The binder covered a patch of helices, strands and connecting loops on a HemN C-terminal domain-containing protein from Vibrio, a surface that mixes oily side chains with charged ones. No experiment lay behind this work: structures and binding effects alike were computational predictions.

The target sequence was: MQSNLCLQLHSSLHMDSLTLLRYLTLQPMGICHFAEIQSSITDYLSHPIDKVLNTLQSSDCIHLKENRIALTDFGLDFVEMNNYT

The binder, a nanobody, started as: EVQLVESGGGLVQPGGSLRLSCAASGRIDRIEAMGWYRQAPGKGRELVAGIMTRRDIAGYADSVKGRFTISRDNAKNTLYLQMNSLRPEDTAVYYCAFLEFYRSGDGGGFEEYWGQGTLVTVSS

This is the structural model for those sequences.
Amino acid sequence: MQSNLCLQLHSSLHMDSLTLLRYLTLQPMGICHFAEIQSSITDYLSHPIDKVLNTLQSSDCIHLKENRIALTDFGLDFVEMNNYT
Amino acid sequence: EVQLVESGGGLVQPGGSLRLSCAASGRIDRIEAMGWYRQAPGKGRELVAGIMTRRDIAGYADSVKGRFTISRDNAKNTLYLQMNSLRPEDTAVYYCAFLEFYRSGDGGGFEEYWGQGTLVTVSS
């Protein structure tokens, strides 16, 4: 299930998803405000940040609540899987 | 439900050390992240250190890296913040926070549980 959920991300979003998830792994508690992530990484994304966030949320790689974004176990597994490549 | 009680705050001189504790009670089996925030007078609450519990991955704000160490004792359900090389700008009320992740019919989310805070004052 976890690998299939992350494989629902098509290849054009694969690198943007890793960029966003890796940023979250560097944050205390794996959590940050939307404004922080928008200002920090938008210039490095090929797609609008809202699209990347929606894709990751629908894949259970992040949780969204109000203006905060939290990394999940699925999201962490996805990052770690790609760290061996 | 989770209840959090902070302790260990006090007055300390610059360069000194303090160890904060956060005792947790209640249902903590679903807690996926734990951390310390601080709020200086007239400022917003700032996340300074955290642990993602599944793999014990600790992270720190740049302002405290190398000086603060977060840790926990699972047997006592207690989160710690060891603060070394304290500076006047570290003066704040320190709060611990626990995150509970949940899944429901309306998607995933999280809840935050907060303690009452413990005051740390760094002054000559």

Residues are numbered sequentially along each chain, without an antibody numbering scheme. Every mutation was in the binder, and each mutant was compared with the parent, the best design up to that point. Mutations were discarded unless their mutant became the parent.

The first mutant combined Ile57→Val in CDR2 with Leu99→Phe and Gly108→Pro in CDR3. The starting design could not be placed reliably on the target, so the old residues had no known contacts. Under these mutations, the predicted interface became weaker. The mutant could not be placed either, leaving no structural explanation.

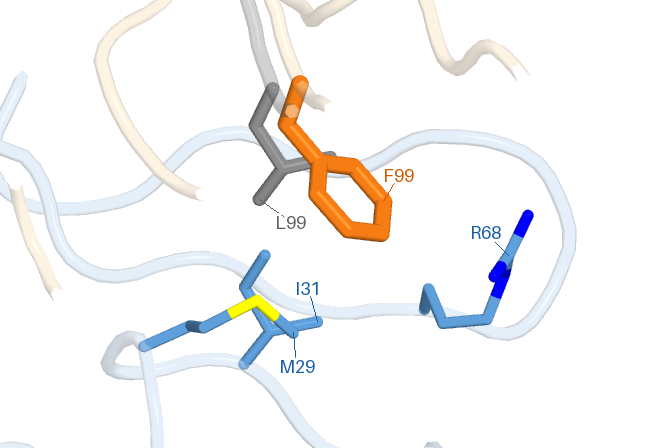
Leu99→Phe is shown near target Met29, Ile31 and Arg68, with the old side chain gray, the new one orange and the target's residues blue. These views use one predicted model apiece and draw its polar contacts as dashes; the discussion ignores those that don't recur across predictions.

Arg55→Lys in CDR2 came with Leu99→His and Gly108→Phe in CDR3, again at positions without known partners. Judged against the parent, the effect was a reduction in predicted binding. Lysine kept the positive charge and the other two added rings, but with the placement uncertain, none could be singled out.

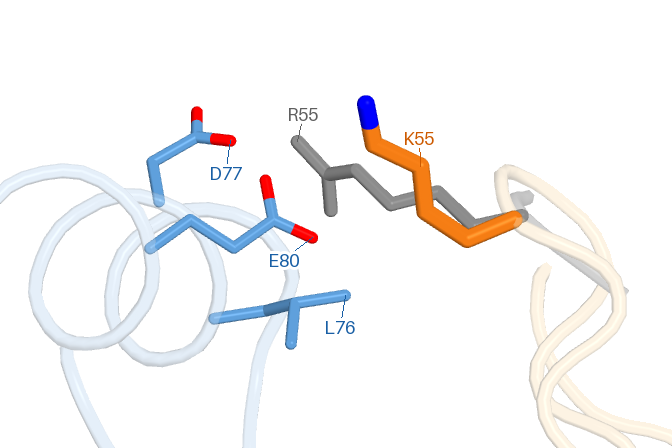
Arg55→Lys is shown near target Leu76, Asp77 and Glu80.

Gly59→Trp in CDR2 and Gly109→Gln in CDR3 gave side chains to two glycines whose contacts were unknown. The pair seemed to hurt modelled binding. No dependable pose emerged, although glycine can adopt backbone shapes that other residues resist, and losing it may have mattered.

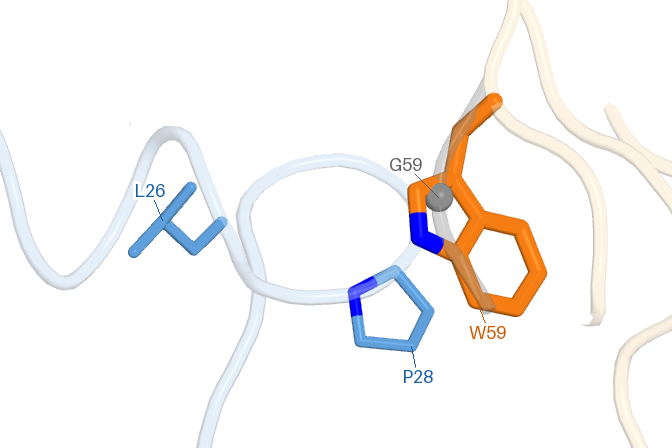
Gly59→Trp is shown near target Leu26 and Pro28.

Gly59→Phe was tried alone, on the same unplaced parent. Its computed effect on binding was detrimental. There were no trustworthy contacts to read, but this time the cost belonged to one position, which perhaps had little room for a ring.

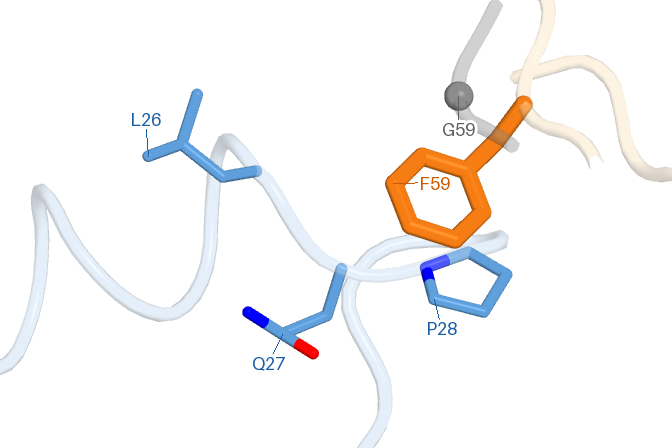
Gly59→Phe is shown near target Leu26, Gln27 and Pro28.

Arg54→His and Arg55→Leu in CDR2, with Glu112→Gln in CDR3, replaced three charged residues that had no assigned partners. Relative to the parent, the set was predicted to be detrimental to binding. The pose remained uncertain, so any role for the lost charges was conjecture.

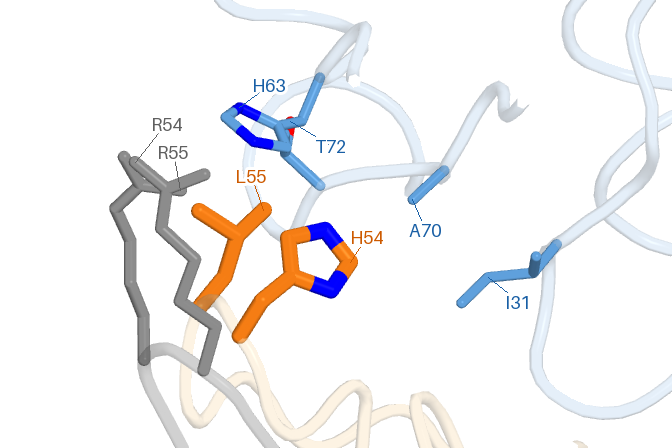
Arg55→Leu and Arg54→His are shown with target Ile31, His63, Ala70 and Thr72, the old binder laid onto the new pose.

Phe110→His and Glu112→Tyr altered two CDR3 residues whose contacts were likewise unknown. With them, the modelled interface became weaker. Histidine offers a smaller, more polar ring than phenylalanine, but no reliable structure showed whether that was the cause.

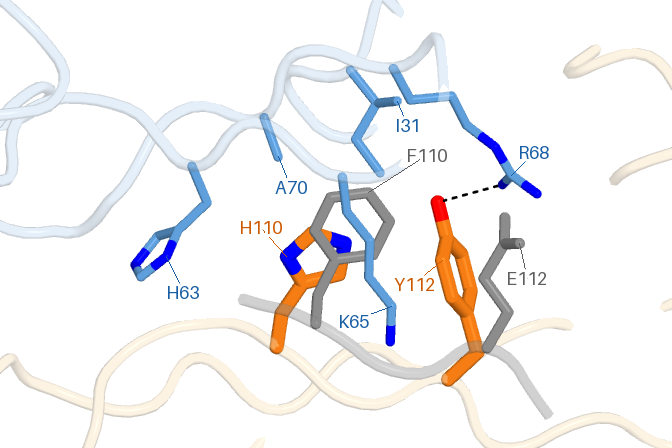
Phe110→His and Glu112→Tyr are shown near target Ile31, His63, Lys65, Arg68 and Ala70.

Arg54→Tyr in CDR2 was paired with Glu112→Tyr, still with no established contacts for the old residues. The predicted effect on binding was about neutral, and the parent stayed. This mutant could be placed, however: Tyr54 lay against target Asp73 and Asp77, hydrogen-bonding to the latter, and Tyr112 rested on target Arg68. Plausible contacts alone did not guarantee a gain.

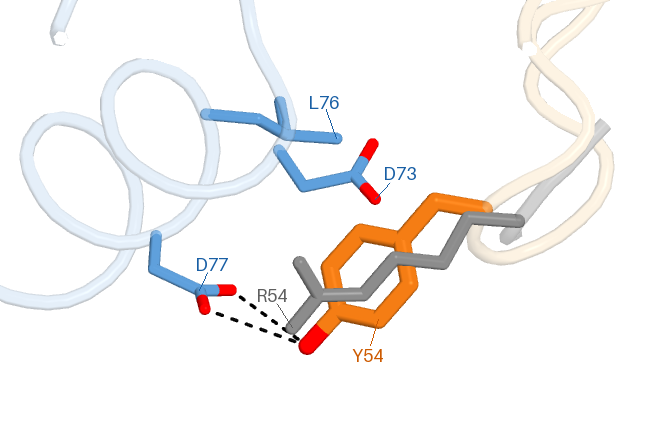
Arg54→Tyr is shown near target Asp73, Leu76 and Asp77.

Phe101→Leu and Gly107→Arg changed two more CDR3 positions without known partners. They seemed to help predicted binding, and this mutant became the parent. Leu101 nestled against target His63 and Thr72, while Arg107 hydrogen-bonded to target Gln57. A smaller hydrophobic side chain and a long polar one may together have settled the loop, though their shares could not be separated.

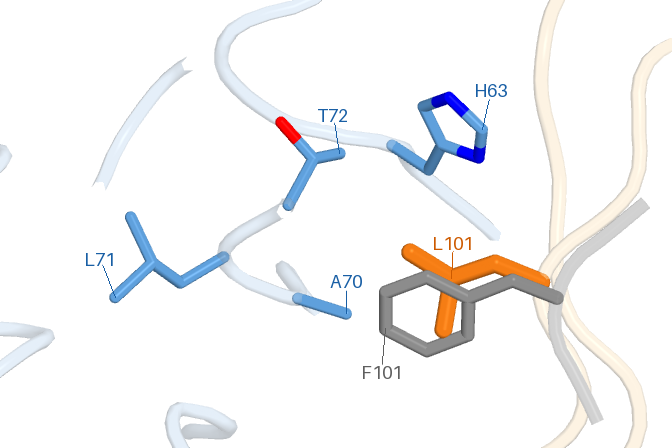
Phe101→Leu is shown near target His63, Ala70, Leu71 and Thr72.

Ile51→Leu in CDR2 came with Tyr102→Phe and Gly108→Ala in CDR3. Ile51 had no steady contact, Tyr102 hydrogen-bonded through its backbone to target His63, and Gly108 grazed target Gln57, His63 and Leu64. The computed effect on binding was detrimental, and the pose became uncertain again. Even these conservative substitutions may have disturbed the loop shapes.

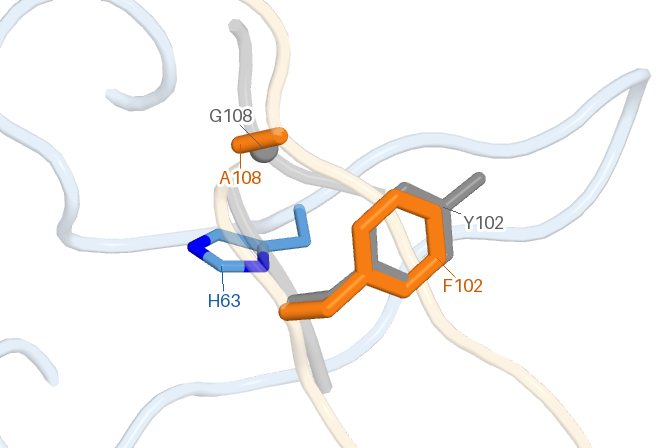
Gly108→Ala and Tyr102→Phe are shown near target His63.

Tyr102→His changed only the residue whose backbone bonded to target His63. It was predicted to be detrimental to binding, and the mutant had no dependable placement. Histidine has the same backbone atoms, so that contact did not explain the loss; the tyrosine side chain may have supported the loop's shape.

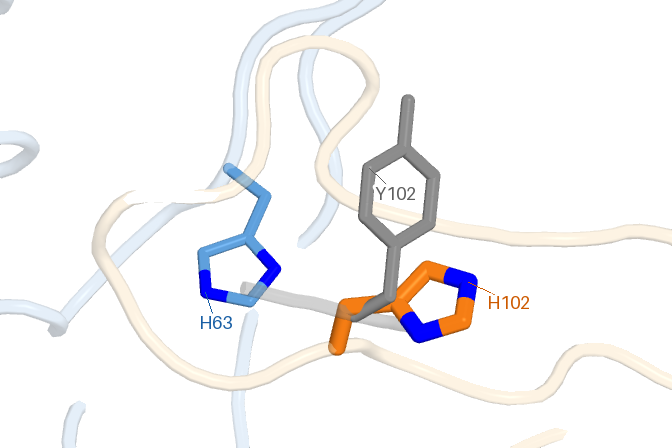
Tyr102→His is shown near target His63.

Met34→Lys in CDR1 joined Met52→Ile and Ile57→Arg in CDR2. Met34 had brushed target Met29, Met52 had lain against target Met29, Gly30 and Leu71, and Ile57 had skimmed target Leu76. Under these mutations, the predicted interface became stronger, and all three were carried forward. Lys34 still only brushed Met29, Ile52 kept Met29 and Gly30, and Arg57 found no steady partner. A new backbone-to-backbone hydrogen bond joined binder Ile51 to target Pro28, suggesting that CDR2 sat better, though no single mutation could be credited.

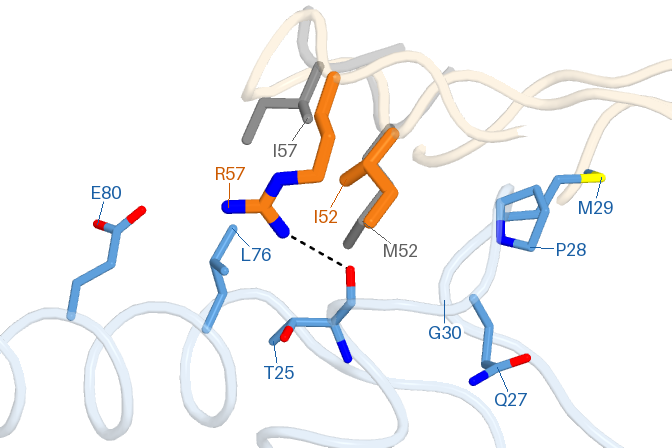
Met52→Ile and Ile57→Arg are shown near target Thr25, Gln27, Pro28, Met29, Gly30, Leu76 and Glu80.

Tyr102→Phe was next paired with Phe110→Pro. Tyr102 had its backbone bond to target His63, while Phe110 lay among target Ile31, Leu64, Lys65, Arg68 and Ala70, its backbone bonded to Lys65. Against the parent, predicted binding was reduced. Pro110 merely grazed His63. Phe102 met target His63, Ala70 and Thr72 and made a backbone bond with target Asp73, which binder Arg103 also reached. Binder Arg54 lost its packing and salt bridge with Asp73, and the bond from Ile51 to target Pro28 disappeared. Proline lacks both an aromatic ring and a backbone NH, so the binder may have shifted on losing an anchor.

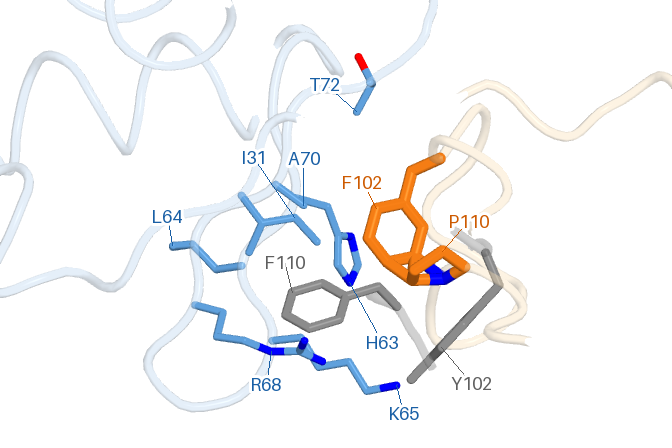
Phe110→Pro and Tyr102→Phe are shown near target Ile31, His63, Leu64, Lys65, Arg68, Ala70 and Thr72.

Gly50→Met changed a CDR2 glycine in light contact with target Pro28 and Met29. It seemed to hurt modelled binding severely, and the mutant could not be placed. The target's loop probably came too close to leave room for methionine: a glycine with little contact can still be hard to replace.

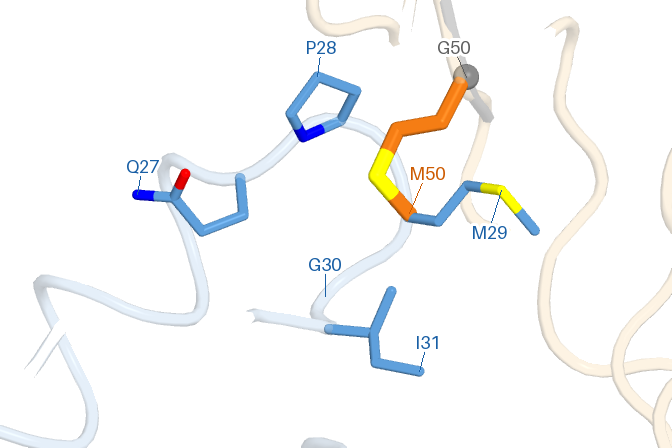
Gly50→Met is shown near target Gln27, Pro28, Met29, Gly30 and Ile31, the mutant laid onto the earlier design's pose.

Gly59→Phe was combined with Gly109→Trp. Gly59 had just reached target Pro28, and the backbone of Gly109 had hydrogen-bonded to target His63. The computed effect on binding was strongly detrimental, with no reliable pose. Either ring could have crowded a close approach, consistent with the earlier mutants at these glycines.

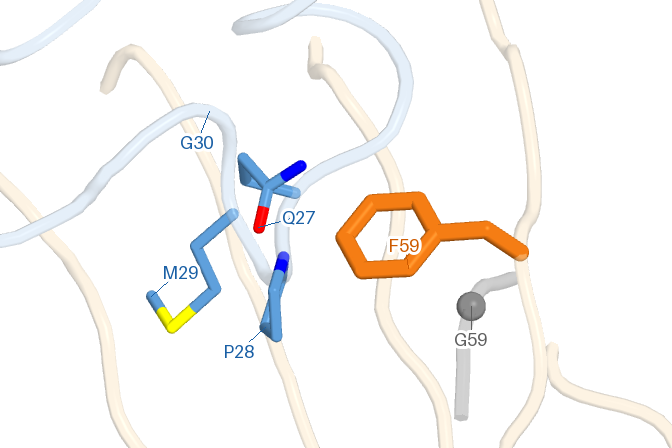
Gly59→Phe is shown near target Gln27, Pro28, Met29 and Gly30.

Leu99→Ile rearranged a CDR3 side chain that rested on target Ile31. It was predicted to be detrimental to binding. Ile99 touched both target Met29 and Ile31, but binder Phe110 lost its contact with Ile31. Branching nearer the backbone may have upset the local packing, suggesting that shape mattered here as well as hydrophobicity.

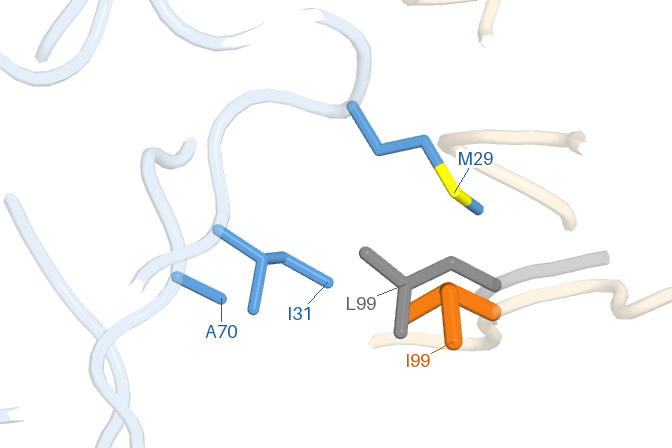
Leu99→Ile is shown near target Met29, Ile31 and Ala70.

Arg54→Ala came with Phe110→Ile. Arg54 had formed salt bridges with target Asp73 and Asp77, and Phe110 had occupied its site between target Ile31 and the Lys65 strand. Under this pair, the predicted interface became far weaker and the pose uncertain. Charge pairing and a broad aromatic contact were removed together, and either loss may have dominated.

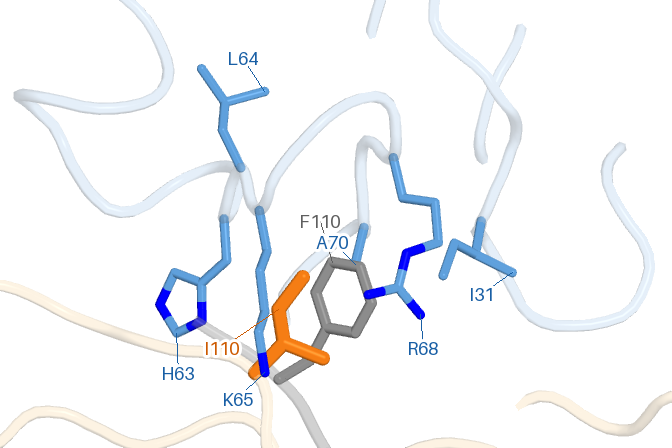
Phe110→Ile is shown near target Ile31, His63, Leu64, Lys65, Arg68 and Ala70.

Glu32→Thr replaced a CDR1 carboxylate that sat close to another, on target Asp73. The effect was an improvement in predicted binding, and the mutant became the parent. Thr32 made no steady contact, and binder Arg103 lost its packing against target Asp60. The gain therefore probably came from relieving repulsion between like charges.

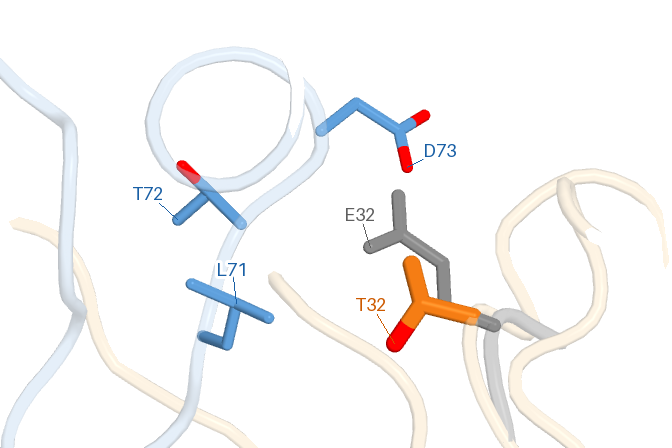
Glu32→Thr is shown near target Leu71, Thr72 and Asp73.

Ala33→Gly in CDR1 was paired with Arg57→Ile, restoring the original CDR2 residue. Ala33 had pressed against target Met29, and Arg57 by then lay along target Thr25, hydrogen-bonding to its backbone. The pair seemed to help predicted binding and was kept. Gly33 only brushed Met29, while Ile57 settled on target Leu76. Binder Tyr37 gained a hydrogen bond to target Arg68, Leu47 reached target Ile31, and Ile52 reached target Thr25. Binder Ile51 lost its bond to target Pro28, and Phe110 its contact with Ile31. The binder appeared to have reseated itself, though neither mutation was tested alone.

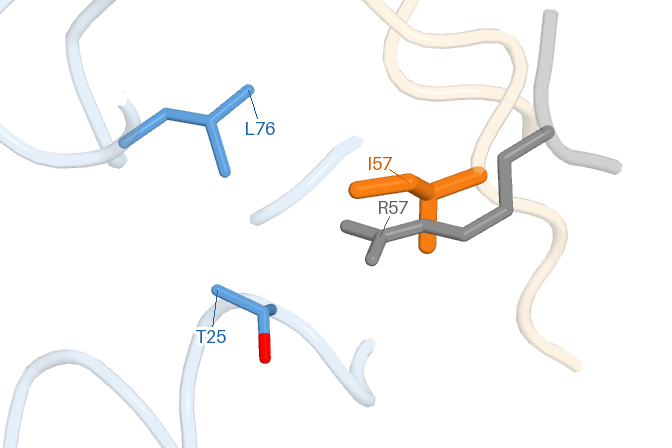
Arg57→Ile is shown near target Thr25 and Leu76.

That mutant was the best design overall, with a confidently modelled interface and far better predicted binding than the start. It carried Glu32→Thr, Ala33→Gly, Met34→Lys, Met52→Ile, Phe101→Leu and Gly107→Arg.

Its sequence was: EVQLVESGGGLVQPGGSLRLSCAASGRIDRITGKGWYRQAPGKGRELVAGIITRRDIAGYADSVKGRFTISRDNAKNTLYLQMNSLRPEDTAVYYCAFLELYRSGDRGGFEEYWGQGTLVTVSS

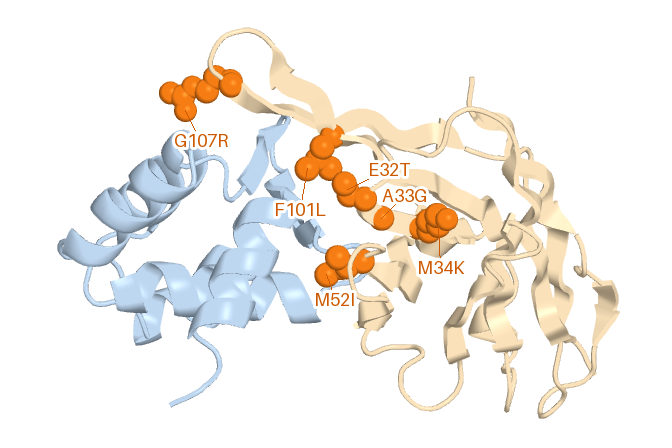
The whole final complex is shown with the target pale blue, the binder pale orange and the side chains that differ from the start as orange spheres.

The predictions favored a hydrophobic center, with binder Tyr37 and Leu47 from the framework, Ile52 and Leu99 gathered around target Pro28 to Ile31, and Ile57 on target Leu76. Along the target's His63 to Lys65 strand, they favored backbone hydrogen bonds from binder Tyr102, Gly108, Gly109 and Phe110, supported by an aromatic ring at 110 and leucine at 101.

Around that center, the preferred model matched charges. Binder Arg54 paired with target Asp73 and Asp77, Arg55 with target Glu80, and Arg103 with target Asp60, while Arg107 hydrogen-bonded to target Gln57. Binder Glu111 and Glu112 met target Lys65 and Arg68, respectively. None of these pairings was tested in isolation.

The clearest things to avoid, according to the predictions, were an acidic residue at binder position 32, bulk at Gly50 or Gly59, isoleucine at 99 and histidine at 102. Replacing Gly108, Gly109 or Phe110 was also disfavored, though only ever in combination with other mutations.